# Sequence changes in a minibinder against a Ferritin/DPS domain-containing protein

The target was a Ferritin/DPS domain-containing protein from Gemmatimonadota.

Target sequence: MIDALQSCREAEKEQALFYRSLAFLAEEAADAALCERLHGLHADEQHHLSRISARLLELGAAPVDLRHVRAQPASLQDWEMRAREREREEIGRYQELLGKALDHSTADLIREILQTEQHHERELGGKWTPA

Starting binder sequence: SRRIRELQREIRSLIAQTQEALAKIKDPAARDVYGGNLEEAIEMFGNNIGMGDAESSYEDVVDILKELLKAVEQIVAWQN

A model of the two together, with the target as the first chain:
Amino acid sequence: MIDALQSCREAEKEQALFYRSLAFLAEEAADAALCERLHGLHADEQHHLSRISARLLELGAAPVDLRHVRAQPASLQDWEMRAREREREEIGRYQELLGKALDHSTADLIREILQTEQHHERELGGKWTPA
Amino acid sequence: SRRIRELQREIRSLIAQTQEALAKIKDPAARDVYGGNLEEAIEMFGNNIGMGDAESSYEDVVDILKELLKAVEQIVAWQN
């Protein structure tokens, strides 16, 4: 369980950095609506990172050092497709974790995070995006 | 806003308290690990400056710092 939480926390850090980088690019492009949307996504991922960090400390485990984590290079050209792919990877990670023996508090946290990531994945796909 | 300034003040206070407690840890390995956790919380605090409504993000940083300070204080209390 602890190792899986550490892995999920690393993935959240990477995703938070990804959305933050995209928000900076949107600001440079003077696209205020996109910038605001990306800040919201960044905030959600950073919230998940924070919740997992706090849970690890509550369980008596120190969160591992993630200062080395970097987002992959970001581009506004294909950002929504790449974001959706990353959300699918996170969804799979959290679904796998829920298949493990978890205490009640950890399971509730993971279900809450999973619901948010599923919402992100649906929103990023758009209603009119071709399959 | 007043709430954001209150949260920033609380964060700075918790950082200072955690730095003081970290300095009391005798085990250098433990000091390094929990020191790294503090540096990450400081990075999270800095990442939210200038990024719109940061109130909930600052509340998250407060929560992490409180748990971190509690963990560090327990180590200090139990070491000989």

All structures and outcomes were computed rather than measured, with the effect of each change inferred from how a structure prediction model rated the interface.

## The polar face of helix 2 and the middle of helix 3

In round 1, E43->G in binder helix 2 made predicted binding much weaker. The glutamate had formed a salt bridge with target K13, and with glycine the binder could not be placed reliably. Glycine both removes the charge and tends to destabilize helices, so either effect may have contributed. The starting design remained the incumbent.

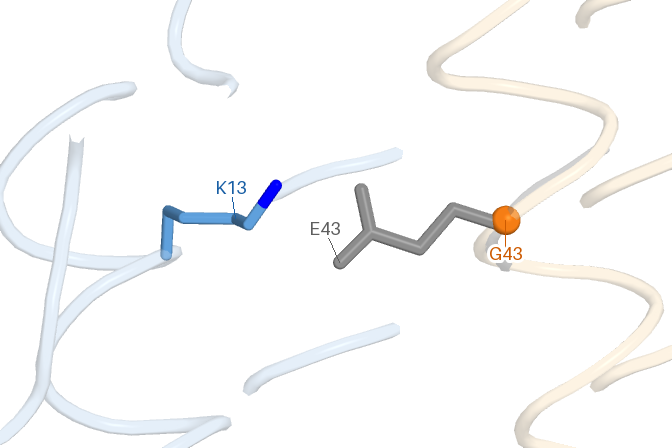
E43->G near target K13, with the variant laid onto the earlier design's pose, the old side chain in gray, the new residue in orange and the target in blue. Throughout, dashed lines are the polar contacts of just the one model drawn; the discussion ignores those that don't recur across predictions.

Round 2 tested E40->D, one turn earlier on the same helix, and predicted affinity decreased sharply. Binder E40 had paired with target R9, whereas the variant had no dependable binding arrangement. Aspartate keeps the charge but is one methylene shorter, which suggested that reach mattered in the starting design. The change was dropped.

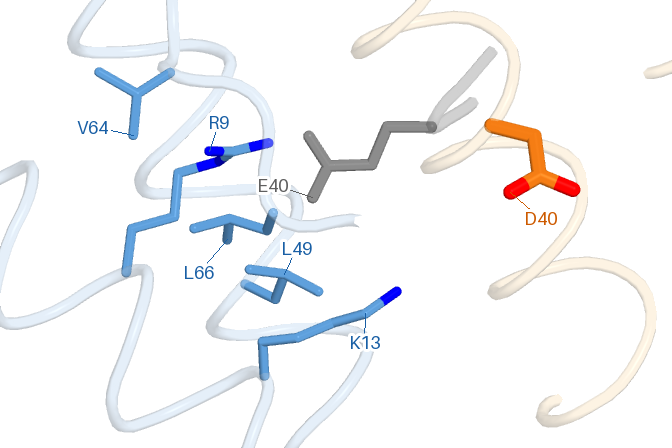
E40->D among target R9, K13, L49, V64 and L66.

I64->N, in helix 3, was predicted to be severely damaging in round 3 and was not kept. The isoleucine had rested against target S50 and S53. The variant's position was too uncertain for its contacts to be read, but a polar amide probably substituted poorly for a hydrocarbon packing surface.

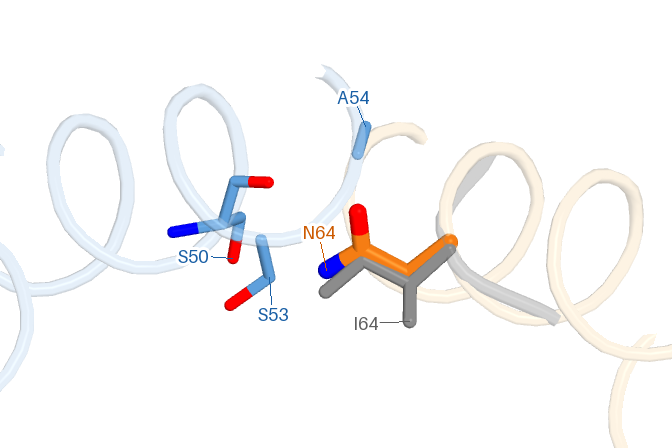
I64->N laid onto the earlier design's pose, beside target S50, S53 and A54.

With N37->K in round 4, predicted binding was far weaker, and the incumbent stood. This helix 2 asparagine had lain against target P63 and hydrogen-bonded to its backbone. No trustworthy pose emerged for lysine, whose long, charged side chain may have been unable to reproduce that close fit to the target loop.

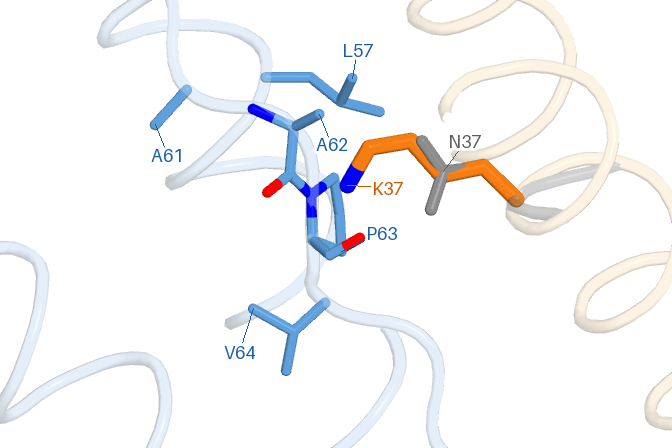
N37->K laid onto the earlier design's pose, near target L57 and the loop from A61 to V64.

Round 5 introduced E40->W, which decreased predicted affinity and was discarded. Tryptophan could not supply the salt bridge to target R9, and the complex was again poorly defined. The penalty was smaller than for aspartate, so charge alone did not account for the behaviour of this position.

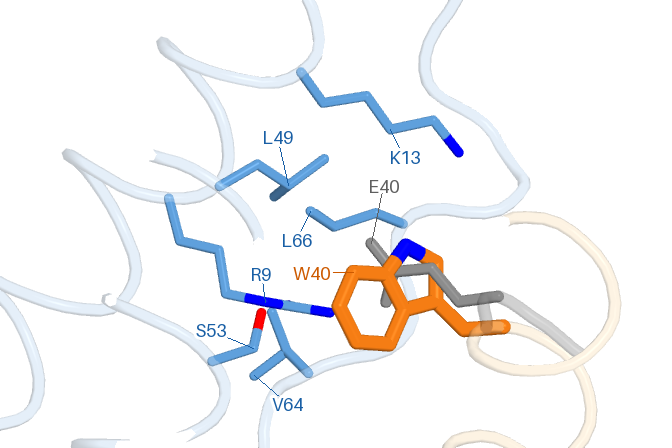
E40->W with target R9, K13, L49, S53, V64 and L66.

In round 6, I64->L made predicted binding much stronger, and the variant became the incumbent. Where isoleucine had met target S50 and S53, leucine lay against S53 and A54. Elsewhere, target S50 gained contact with binder M44 and lost it with binder D60. Binder E40 acquired a hydrogen bond to the backbone of target L66, although it also approached the like charge of target D65. Leucine branches farther from the backbone than isoleucine and favours helices more, which may have let both binder helices settle better against the target.

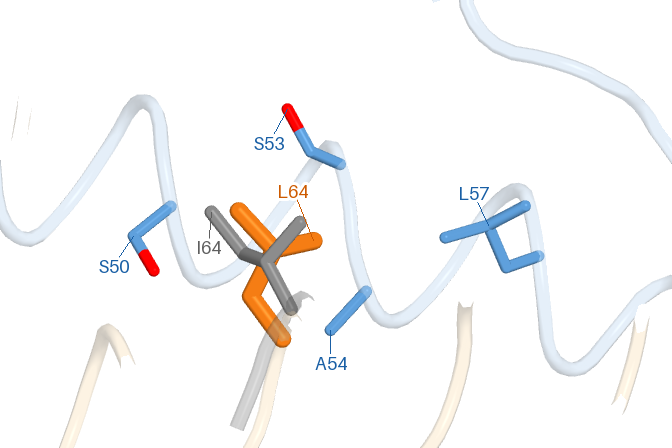
I64->L facing target S50, S53, A54 and L57.

## The end of helix 2 and the flanks of the interface

Predicted affinity increased in round 7 with G50->N, near the end of helix 2, and the change was carried forward. Neither residue made a consistent contact with the target, so direct interactions did not explain the gain. Replacing a flexible glycine may have steadied the backbone. Farther away, binder E40 gained a salt bridge to target K13 while losing its bond to L66 and its proximity to D65, and binder D32 came near that same target aspartate.

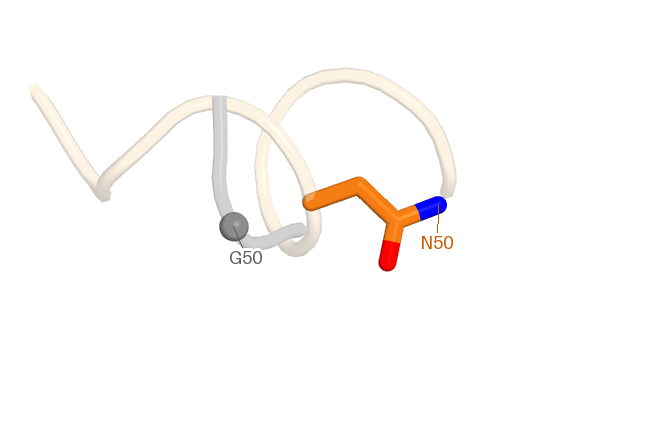
G50->N in the binder, with no target residue close enough to be drawn.

Round 8 combined E39->D + L64->I, a pair predicted to be highly damaging and therefore set aside. In the incumbent, binder E39 had formed a salt bridge with target R67, and binder L64 had contacted target S53 and A54. The variant could not be positioned with confidence. Reversing the change from round 6 was a plausible cause, but its effect could not be separated from that of shortening the acid.

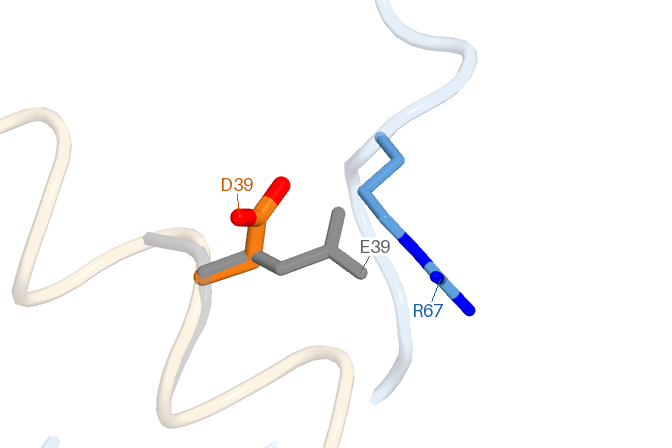
E39->D near target R67, with the double variant laid onto the earlier design's pose.

E67->A, in helix 3, was predicted to be advantageous in round 9 and entered the incumbent. The glutamate had pressed against target L57 and E58, bringing two negative charges together. Alanine contacted target A54 and L57, so the gain probably reflected relief of repulsion and a better match to this nonpolar patch. It came despite the loss of a hydrogen bond from binder N48 to target Q46.

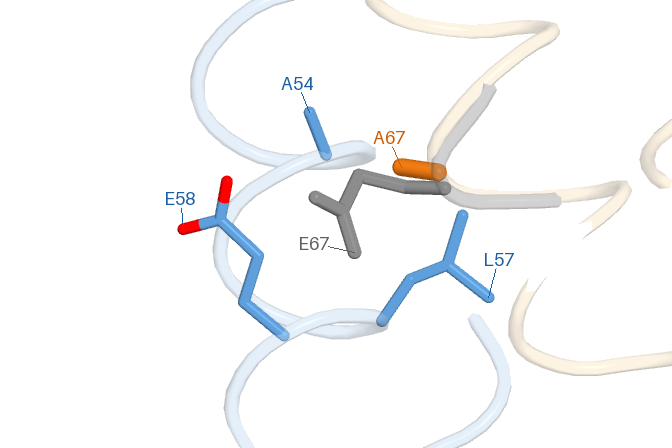
E67->A opposite target A54, L57 and E58.

Round 10 made the change S57->V, earlier in helix 3, and predicted binding became much weaker. Serine had only grazed target A43, and valine made no lasting contact. However, binder M44 and N47 lost hydrogen bonds to target Q46, and binder M51 lost its packing against target H42. The branched valine may have disturbed the way the binder helices sat together, with consequences for helix 2. Serine was retained.

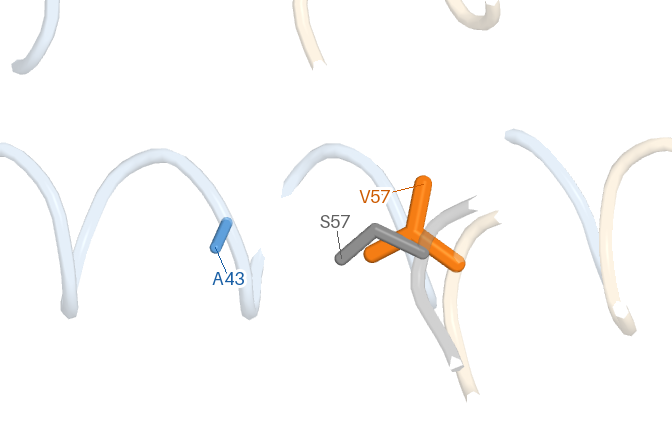
S57->V beside target A43.

## Helix 2 and the connecting loop

In round 11, G36->A in helix 2 left predicted affinity essentially unchanged. Glycine had scarcely reached target R67, whereas the added methyl group met both D65 and R67. Binder E40 gained packing against target K13 but lost its salt bridge to R9, and binder N48 recovered its bond to target Q46. These exchanges brought no evident net benefit, and the incumbent stayed as it was.

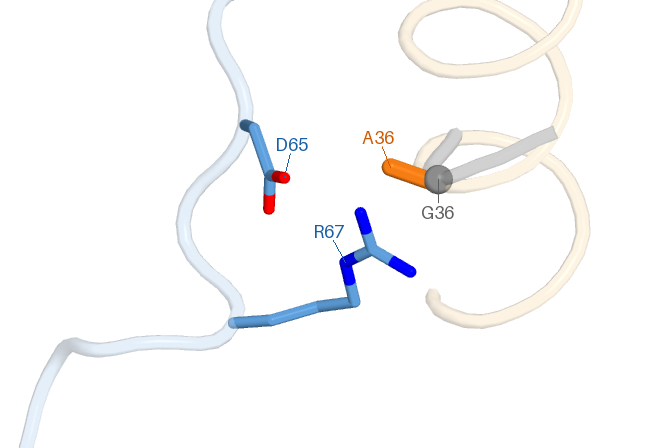
G36->A next to target D65 and R67.

Round 12 tested G36->A + D53->L, and predicted binding was stronger, so both changes were carried forward. Binder A36 again met target D65 and R67. In the binder loop, D53 had only brushed target A43 and Q46, while leucine settled against A43. Because the alanine alone had been neutral, the gain pointed to the leucine's nonpolar contact, although it might have depended on both changes.

The surrounding contacts also shifted. Binder V33 reached target A62, binder N37 hydrogen-bonded to target R9, and binder E40 again traded its R9 salt bridge for packing against target K13. The backbone bond from binder M44 to target Q46 was lost, as was the contact between binder N47 and target H42.

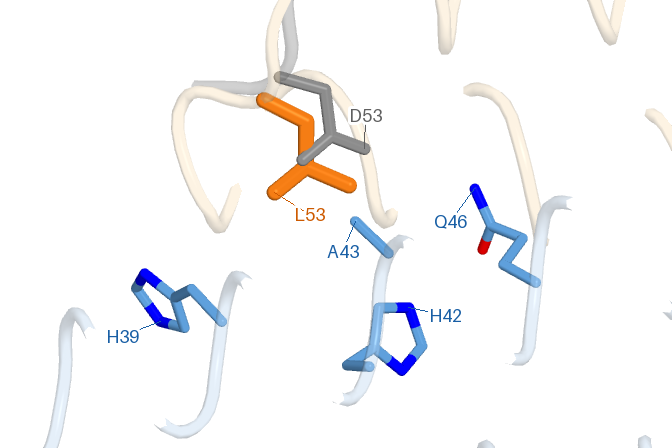
D53->L with target H39, H42, A43 and Q46.

E39->Q was predicted to be tolerated in round 13, with no gain over the incumbent, and was not adopted. The salt bridge from helix 2 to target R67 gave way to a marginal contact with the neutral amide. That charge pair therefore seemed dispensable here, perhaps because binder D32 also paired with target R67.

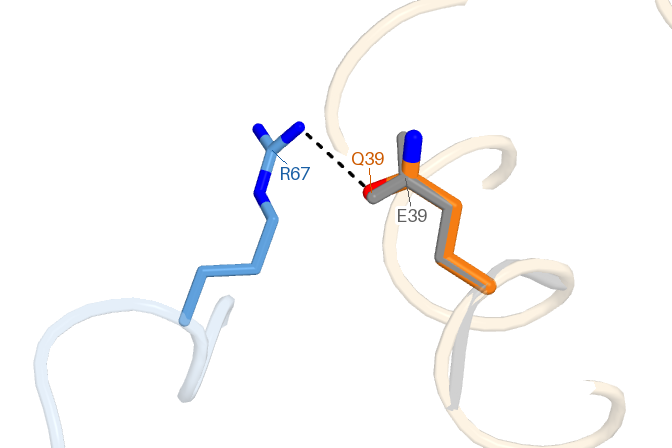
E39->Q alongside target R67.

## The patch around target L57 and the charged edge

Round 14 introduced A67->T + A71->V in helix 3, and predicted affinity held about level. Threonine kept alanine's contact with target L57 but not with A54, while valine turned a glancing contact with L57 into fuller packing. Binder E40 regained its salt bridge to target R9 and shifted its packing from target K13 to L49, and binder N37 lost its bond to R9. The added bulk appeared to offer no net advantage, and neither change was kept.

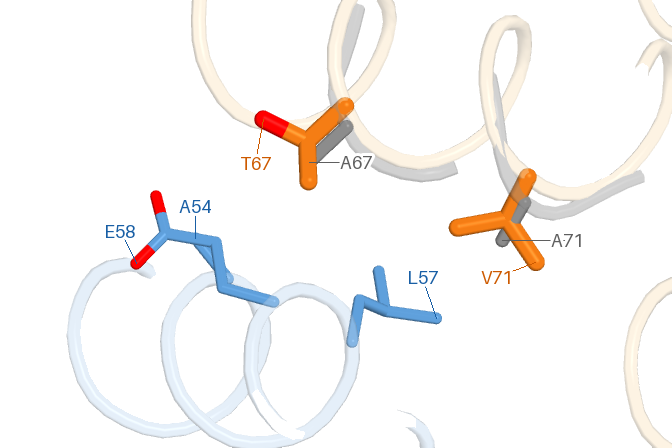
A67->T + A71->V near target A54, L57 and E58.

With E40->Q + A67->L in round 15, predicted binding was about as strong as before, and the incumbent remained. Glutamine still lay against target K13, with a hydrogen bond replacing the salt bridge. Leucine covered target A54 and L57 and extended to E58. Binder D60 gained contact with target S50, but binder Y34, M44 and L64 lost contacts with target L57, L49 and S50, respectively. Each change may have been neutral, or their effects may have cancelled.

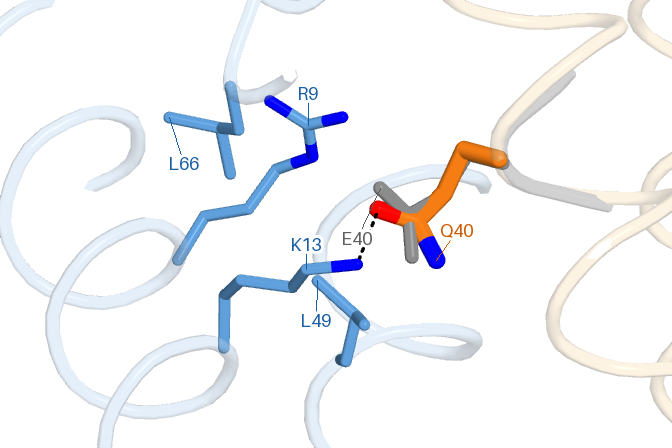
E40->Q among target R9, K13, L49 and L66.

D32->Y, early in helix 2, made no appreciable difference to predicted affinity in round 16 and was left out. Aspartate had formed a salt bridge with target R67 while lying near the negative charge of target D65. Tyrosine hydrogen-bonded to both. Exchanging an attraction and a repulsion for neutral polar contacts plausibly left the balance where it was.

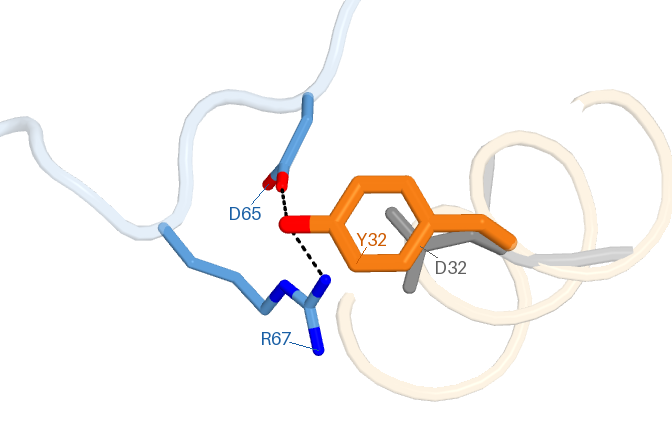
D32->Y facing target D65 and R67.

Round 17 applied E40->D to the incumbent, where it was predicted to be tolerated but brought no gain and was not retained. Aspartate preserved the salt bridge to target K13 without the glutamate's packing against it. The same change had been predicted to be very damaging in round 2, when E40 paired with target R9. The different partner, or firmer support from the rest of the interface, may have made side-chain length less important.

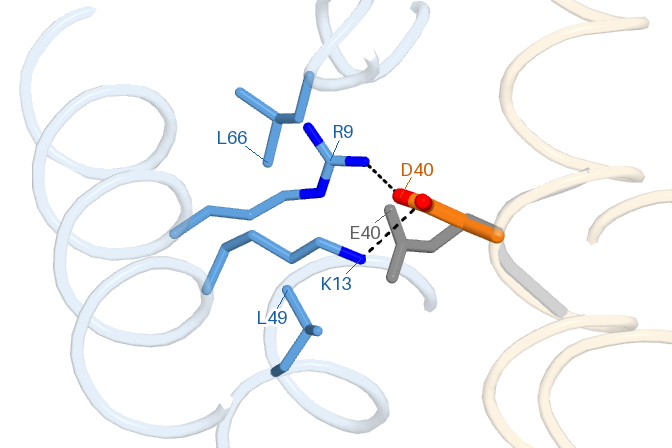
E40->D with target R9, K13, L49 and L66.

In round 18, A67->T on its own left predicted binding much the same, and alanine was kept. Both residues contacted target A54 and L57. Together with the earlier variants, this suggested that removing the glutamate had mattered more than the exact size of its uncharged replacement.

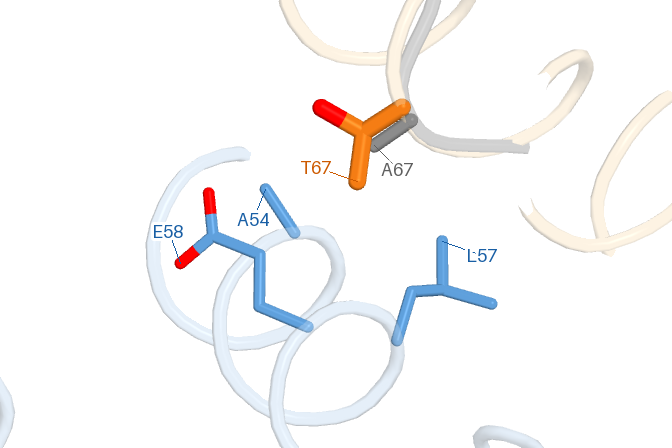
A67->T opposite target A54, L57 and E58.

## The interface as a whole

The best design overall was the incumbent established in round 12. It carried G36->A + G50->N + D53->L + I64->L + E67->A, and its predicted binding was much stronger than that of the starting design.

Final binder sequence: SRRIRELQREIRSLIAQTQEALAKIKDPAARDVYGANLEEAIEMFGNNINMGLAESSYEDVVDLLKALLKAVEQIVAWQN

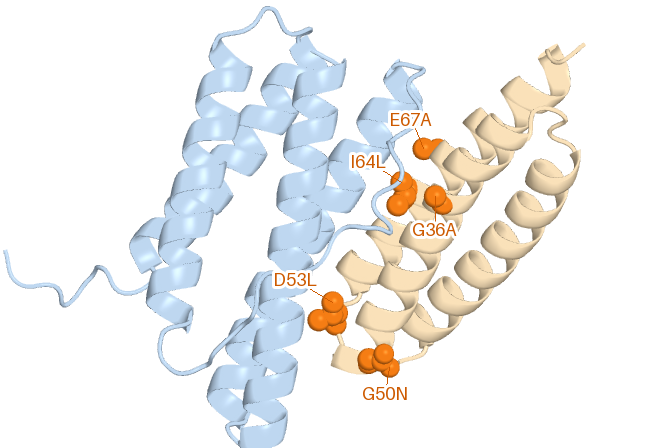
The whole final complex, with the target in pale blue, the binder in pale orange and the side chains that differ from the start as orange spheres.

The predictions favoured nonpolar side chains along the target helix bearing A43, S50, S53, A54 and L57. Leucine at binder position 64 gave the largest gain. It was complemented by an uncharged residue at position 67, where alanine sufficed, and by leucine at loop position 53, tested alongside A36. Asparagine was preferred to glycine at position 50 despite making no steady contact. Binder Y34, M44, N47, M51, D60 and L68 also lined the interface, but were never varied.

Against the target's basic residues and adjoining loop, the predictions favoured a polar helix 2, with binder E43 pairing with target K13 and R20, and binder N37 bonding to the backbone of target P63. Once the rest of the interface had improved, binder positions 32, 39 and 40 accepted some other polar side chains without benefit. The substitutions to avoid in the binder, in the backgrounds tested, were glycine at 43, lysine at 37, valine at 57, and asparagine or isoleucine at 64, along with aspartate or tryptophan at 40 in the starting design. The predictions also disfavoured a glutamate at binder position 67, beside the negative charge of target E58.